# Side-chain swaps in a minibinder against a HEPN domain

The surface covered by this binder is built from helices, loops and short stretches of strand, and it mixes exposed tyrosines with basic and acidic side chains. It belongs to a HEPN domain-containing protein from the DPANN group of archaea. The binder is a helical miniprotein of 90 residues. All structures and verdicts on binding here came from computation, with no laboratory measurement behind them.

Target sequence: MIEKKIDWKECCDKRIAKRIAPDTNLINSLKKTSHNKLKSSEELSTSEVTASSKFILAYDSLRELLEALALTKGFKIYNHECYTSFLNEIMNESIKAEEFDEIRKIRNKINYYGEELDIEDSQDQLNKIRSIRNFILNLLK

Starting binder sequence: GNEDIEKLERMLADIEKTIDENEDKFTNEDMSDFLDRLFFAQEQLKQIKVELAEAEGSGDSAKSAALARLVKELIAIANKLASMVAKALQ

Predicted starting complex, target first:
């Protein structure tokens, strides 16, 4: 199954990604809310009821760090798909871009199709999310 | 069937045009929400069209029926998005 992914040029041409002035206060705010969302995910007890919610909170924490990273590079990105292109083409991180893209598709099916993750799948995704978050945090200092 | 796919294609094209033409009237939060939903529906429809062609070529009528149900779900998502965009323009 072959699927053409939107590339960074198209993201910019369609104004899904736009140039924006860096904003240190916003970057710092995103880092704080990202931390709080990951912490909230970890503080929820693990069960079949909470597994998808824990994933969604962790995913949102990752997206907020990606938003902060994009701001340091001078971009506002309006959709989640273009964060994949940003990681791949601006950050030259093809492996992390592919991992994020798979995590994004899982989030979409939960969010729009009402699918649920079991506990094991949720924990596997949280581990991947933490790994990408740690990479981004090192870049943000 | 094909009628639902064509309907969904027209709906998504109309929504995209409306968003593009009124970009300056939306908050950043609304714009992000609209584009997230729009691209989800577009991405899913592209995949469904590929899988439907494969299912029809192999005679897999159960998979074809499941894909038709997903198209109806995407139409509902597109209807909700259209309503959200219209409300933001009031």
């Amino acid at each position: 199954m072959i699927e053409k992914k939107i590339d960074w040029k198209e993201c910019c041409d369609k104004r899904i990604a736009k140039r924006i002035a860096p904003d240190t206060n916003l970057i710092n705010s995103l880092k704080k809310t990202s931390h709080n969302k990951l912490k909230s995910s970890e503080e929820l007890s693990t069960s079949e009821v909470t597994a998808s919610s824990k994933f969604i909170l962790a995913y949102d924490s990752l997206r907020e760090l990606l938003e902060a990273l994009a701001l340091t590079k001078g971009f506002k990105i309006y959709n989640h798909e273009c964060y994949t292109s940003f990681l791949n083409e601006i950050m030259n991180e093809s492996i992390k871009a592919e991992e994020f893209d798979e995590i994004r598709k899982i989030r979409n099916k939960i969010n729009y199709y009402g699918e649920e993750l079991d506990i094991e799948d949720s924990q596997d995704q949280l581990n991947k999310i933490r790994s990408i978050r740690n990479f981004i945090l090192n870049l943000l200092k | 069937g094909n009628e639902d796919i064509e309907k969904l294609e027209r709906m998504l094209a109309d929504i995209e045009k409306t968003i593009d033409e009124n970009e300056d009237k939306f908050t950043n939060e609304d714009m992000s929400d609209f584009l997230d939903r729009l691209f989800f529906a577009q991405e899913q429809l592209k995949q469904i069209k590929v899988e439907l062609a494969e299912a029809e070529g192999s005679g897999d009528s159960a998979k074809s029926a499941a894909l038709a149900r997903l198209v109806k779900e995407l139409i509902a998502i597109a209807n909700k998005l259209a309503s959200m965009v219209a409300k933001a323009l009031q």

Each variant was made from, and compared with, the best design so far, called the working design.

## Variant 1: M to L at position 31 and F to I at position 40

Swapping M to L at position 31 and F to I at position 40 was predicted to be severely damaging. In the binder's second helix, M31 had rested against target Y78, and F40 against target N108, Y112 and Y113. The variant could not be placed reliably on the target. Branched side chains may have fitted these surfaces poorly, but the effects of the swaps could not be separated. Neither was kept.

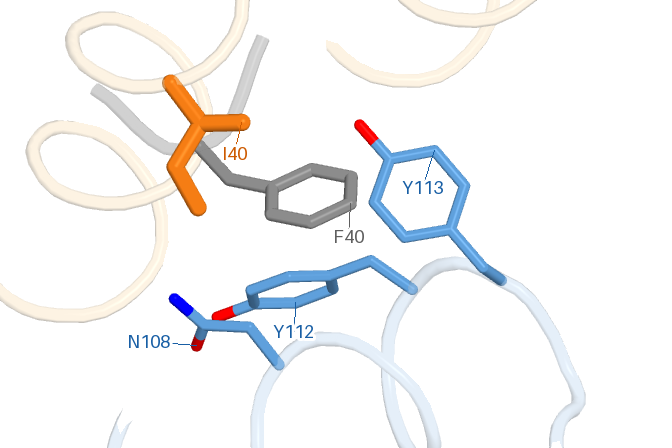
F to I at position 40 beside target N108, Y112 and Y113, with the old side chain gray, the new one orange and target residues blue. Here and below, any dashes link polar atoms that lie close in one sampled model; a bond that most other predictions lack is treated as absent in the text.

## Variant 2: N to D at position 28

The swap of N to D at position 28 was predicted to be advantageous. Binder N28, in the second helix, had lain against target Y78 and hydrogen-bonded to it. D28 preserved both interactions and also touched target K76. Aspartate has nearly the shape of asparagine, so it probably retained the fit while bringing a negative charge near the lysine. This became the working design.

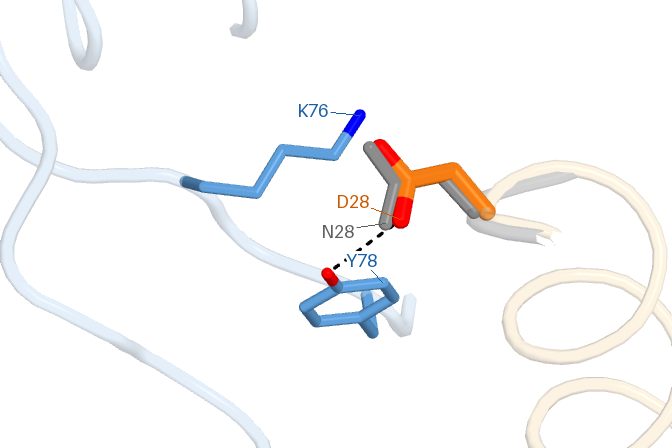
N to D at position 28, with target K76 and Y78.

## Variant 3: E to Y at position 23

Changing E to Y at position 23 was predicted to be tolerated, with little net effect. From the first helix, binder E23 had formed salt bridges with target R15 and K18. The tyrosine simply leaned on R15, and binder F39 lost contact with target N79. Exposed salt bridges compete with water, which may explain why these were dispensable. The working design retained E23.

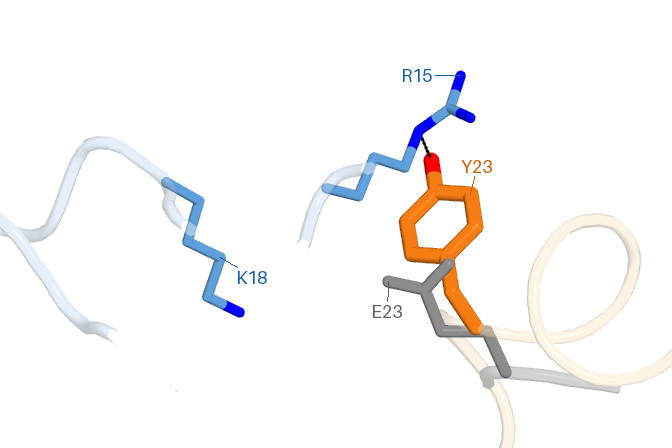
E to Y at position 23, with target R15 and K18.

## Variant 4: E to K at position 54 and I to R at position 77

Together, E to K at position 54 and I to R at position 77 were predicted to be highly damaging. Binder E54, in the second helix, had no consistent target contact, while I77, in the third, only grazed target Y112. No dependable binding arrangement emerged for the variant, and the sparse original contacts did not explain why. A charge at position 77 might have disturbed the binder's own packing. Both swaps were dropped.

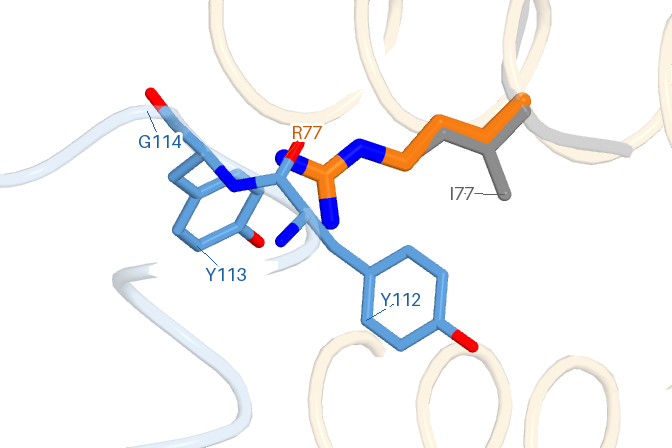
I to R at position 77, overlaid on the earlier design's pose, with target Y112, Y113 and G114.

## Variant 5: D to N at position 28 and F to Y at position 40

Reverting D to N at position 28 while swapping F to Y at position 40 was predicted to be strongly damaging. Binder D28 had contacted target K76 and Y78, and F40 had met target N108, Y112 and Y113; afterward, the binder's placement was uncertain. Because the starting design had formed an interface with N28, suspicion fell on the added hydroxyl at position 40, although that swap was not tested alone. The working design stood.

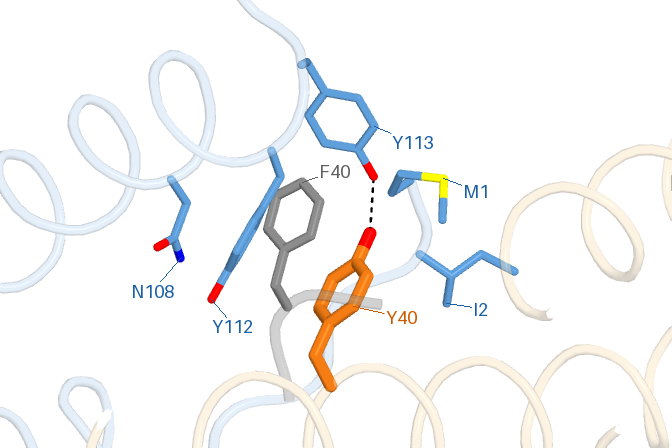
F to Y at position 40, with target M1, I2, N108, Y112 and Y113.

## Variant 6: E to R at position 23 and E to Q at position 73

The pairing of E to R at position 23 with E to Q at position 73 was predicted to be advantageous. Binder position 23 gave up its salt bridges to target R15 and K18. The arginine instead lay along R15 and hydrogen-bonded to its backbone, despite their like charges. Position 73, in the third helix, brushed target Y113 both before and after. The backbone bond may have helped, as may the loss of charge at position 73. Both swaps were carried forward.

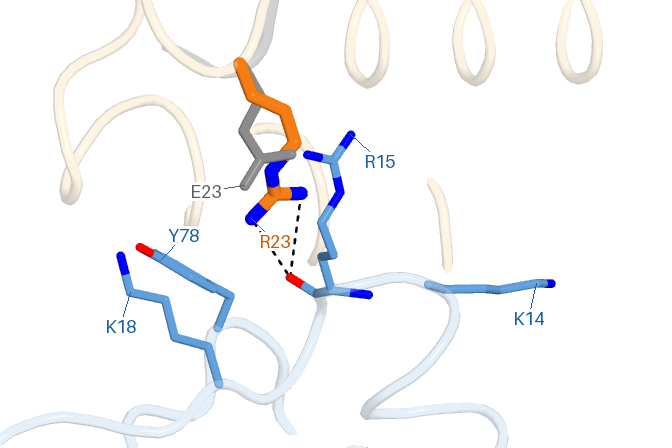
E to R at position 23, with target K14, R15, K18 and Y78.

## Variant 7: F to V at position 40 and L to I at position 74

Swapping F to V at position 40 and L to I at position 74 was predicted to be very damaging. Binder V40 still reached target N108 and Y112 but fell short of Y113, which I74 touched from the third helix as L74 had. Binder Q44 lost its hydrogen bond to Y113, L70 lost contact with that ring, and D36 stopped packing against Y112. New contacts from binder D36 to target H80 and binder I77 to target Y113 apparently did not compensate. The pattern suggested a poorer fit around the tyrosines, and the pair was discarded.

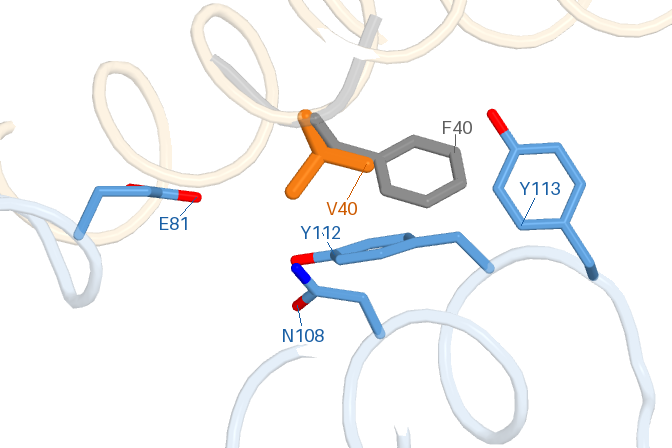
F to V at position 40, with target E81, N108, Y112 and Y113.

## Variant 8: Q to E at position 44

The swap of Q to E at position 44 was predicted to be tolerated, leaving the design about level. At this second-helix site, either side chain lay against target Y113 and hydrogen-bonded to it, as their similar shapes would suggest. Elsewhere, binder D36 came near the like charge of target E81. The working design kept Q44.

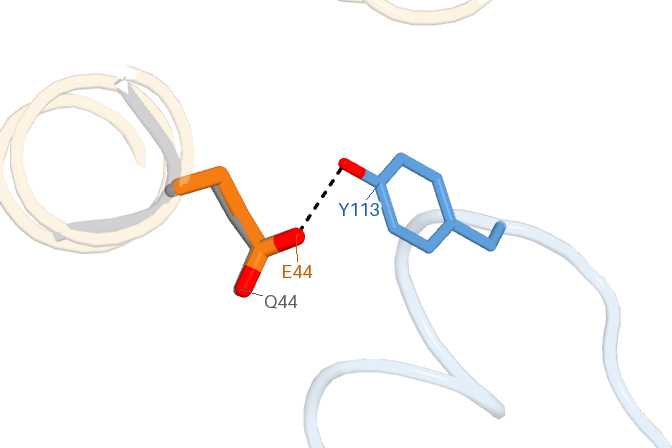
Q to E at position 44, with target Y113.

## Variant 9: F to N at position 40

On its own, F to N at position 40 was predicted to be severely damaging. The binder's phenyl ring had spanned target N108, Y112 and Y113, and without it no trustworthy complex was obtained. A small polar amide presumably could not replace that broad nonpolar face. The swap isolated the importance of F40, which stayed.

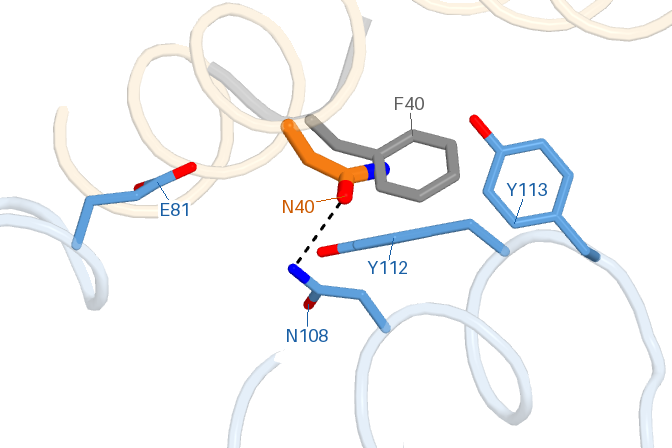
F to N at position 40, with target E81, N108, Y112 and Y113.

## Variant 10: D to Q at position 36

Changing D to Q at position 36 was predicted to be damaging. Binder D36, in the second helix, had formed a salt bridge with target R107 while touching and hydrogen-bonding to target Y112. Q36 instead lay against target H80 and hydrogen-bonded to its backbone and to target N108. These new partners seemed a poor exchange, and the swap was not kept.

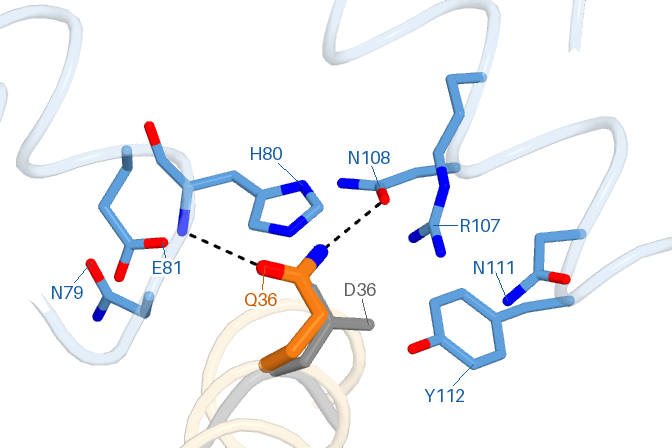
D to Q at position 36, with target residues including H80, R107, N108 and Y112.

## Variant 11: R to K at position 23

An R to K swap at position 23 was predicted to be tolerated, with no clear gain or loss. Binder K23 remained against the like-charged target R15 but lacked the hydrogen bond to its backbone, suggesting that this bond contributed little. R23 stayed in the working design.

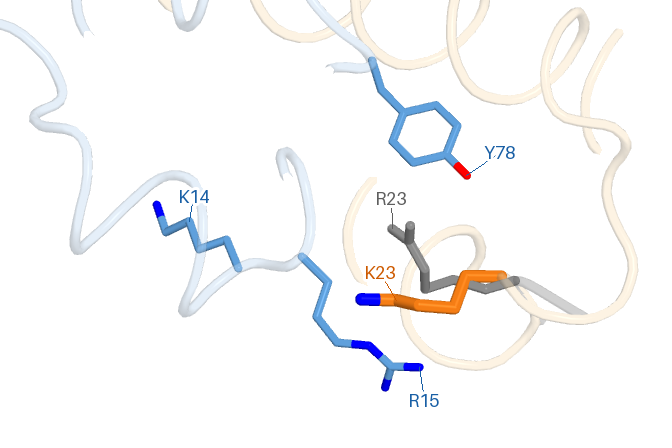
R to K at position 23, with target K14, R15 and Y78.

## Variant 12: E to W at position 43

The swap of E to W at position 43 was predicted to be highly damaging. Binder E43, in the second helix, had made a salt bridge with target R104 despite lying near the acidic target E81. Tryptophan only skimmed target K4, and binder D36 shifted its packing from target Y112 to H80. The bulky neutral ring probably sacrificed a useful charge pair without finding a surface to cover. E43 was retained.

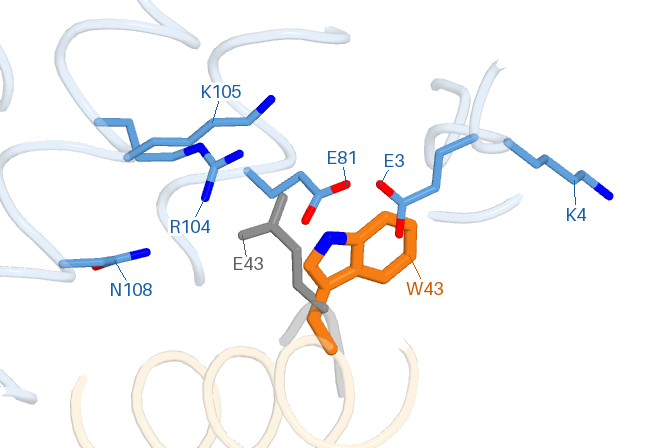
E to W at position 43, with target residues including K4, E81 and R104.

## Variant 13: M to W at position 31 and D to F at position 36

Combining M to W at position 31 with D to F at position 36 was predicted to be strongly damaging. Binder W31 touched target Y78, as methionine had. F36 contacted target H80, R107, N108 and Y112, but could not reproduce aspartate's salt bridge or hydrogen bond. Binder R23 also lost its bond to the backbone of target R15. The missing polar interactions offered a plausible cause, though bulk at position 31 may have contributed. Neither swap was adopted.

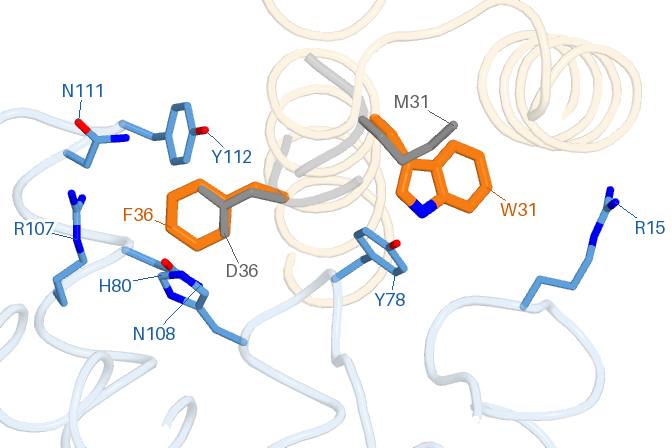
D to F at position 36 and M to W at position 31, with target residues including Y78, H80, R107 and Y112.

## Variant 14: D to E at position 36

Changing D to E at position 36 was predicted to be damaging. Binder E36 preserved the salt bridge with target R107 but left target Y112, taking up the same contacts with target H80 and N108 as glutamine had. Charge alone therefore seemed insufficient: the shorter aspartate probably had the reach to engage R107 and Y112 together. D36 remained.

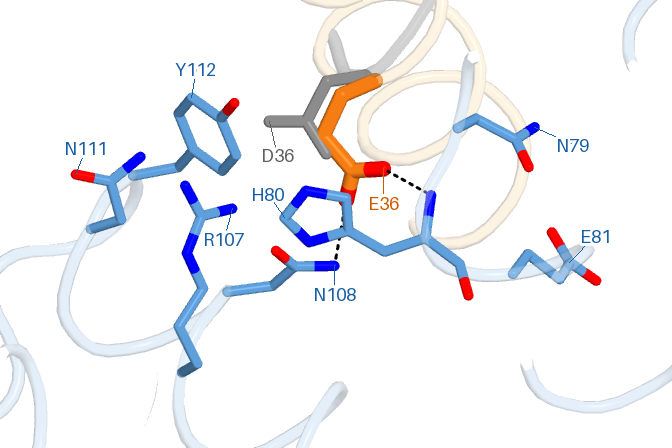
D to E at position 36, with target residues including H80, R107, N108 and Y112.

## Variant 15: R to Q at position 23 and Q to E at position 44

Together, R to Q at position 23 and Q to E at position 44 were predicted to be advantageous. Binder Q23 stayed against target R15 without a like charge, and its hydrogen bond moved to the backbone of target K14. Binder E44 maintained the interactions with target Y113 and added a salt bridge to target K109. Binder I77 settled against target Y112, while binder D20 lost a salt bridge to target R15 and binder L35 left target Y78.

Reduced repulsion and the new charge pair could both have helped. E44 alone had made little difference and had not formed that bridge, so the gain may have depended on Q23 or on the combination. Both swaps entered the working design.

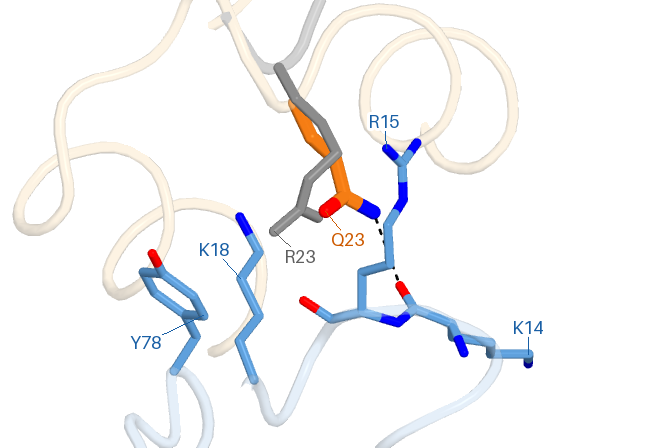
R to Q at position 23, with target K14, R15, K18 and Y78.

## Variant 16: R to F at position 37 and E to R at position 43

Swapping R to F at position 37 and E to R at position 43 was predicted to be severely damaging. In the second helix, binder F37 kept arginine's contact with target Y112 and added a backbone hydrogen bond. R43 exchanged the salt bridge with target R104 for bridges to target E3 and E81 and a bond to the backbone of target K4. Binder L35 regained target Y78, and binder D36 picked up target N79 and H80.

In the first helix, however, binder E16 lost its salt bridge to target K14, and Q23 parted from target K14 and R15. The local gains may have come from a shift that loosened this edge of the interface. Neither swap was kept.

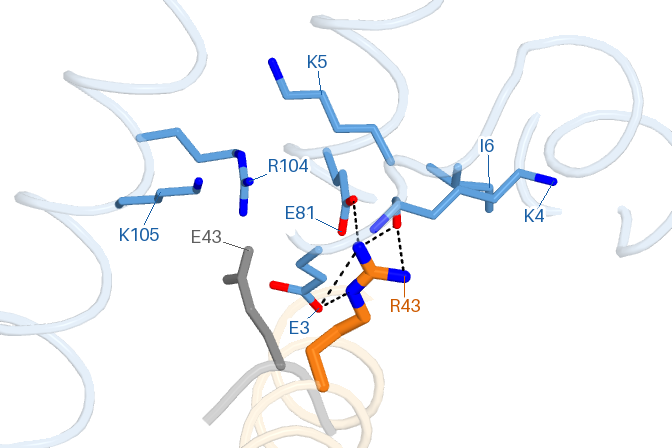
E to R at position 43, with target residues including E3, K4, E81 and R104.

## The final design

Variant 15 was the best overall, with a confidently modelled interface and a large predicted advantage over the start. It carried E to Q at position 23, N to D at position 28, Q to E at position 44 and E to Q at position 73.

Final binder sequence: GNEDIEKLERMLADIEKTIDENQDKFTDEDMSDFLDRLFFAQEELKQIKVELAEAEGSGDSAKSAALARLVKQLIAIANKLASMVAKALQ

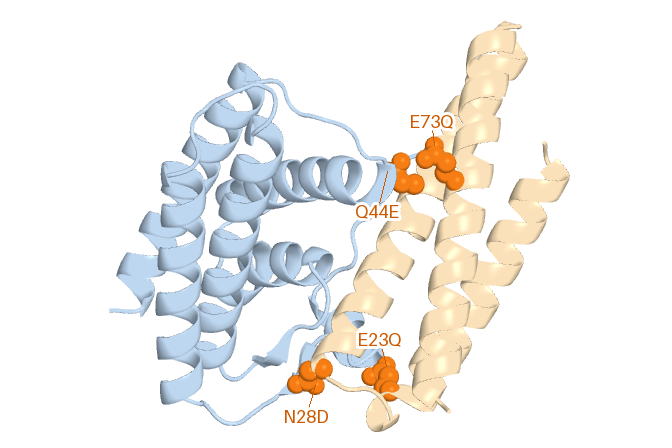
The final complex, with the target pale blue, the binder pale orange and side chains that differ from the start as orange spheres.

## What this target wants from a binder

The predictions favored a second helix that covered the target's tyrosines and placed acids beside its basic residues. At the center, they favored phenylalanine at binder position 40 against target N108, Y112 and Y113, a short aspartate at 36 for target R107 and Y112, and glutamate at 43 for target R104. Aspartate at 28 suited target K76 and Y78. Position 23 accepted varied side chains, with the best result coming from neutral glutamine alongside glutamate at 44. Nonpolar binder residues M31, L70, L74 and I77 completed the cover over the tyrosines, though none was tested alone.

The predictions disfavored lengthening the side chain at 36, replacing the acid at 43 with a bulky or basic residue, and every variant that gave up F40. Extra contacts were no assurance of a better design when these central interactions were lost.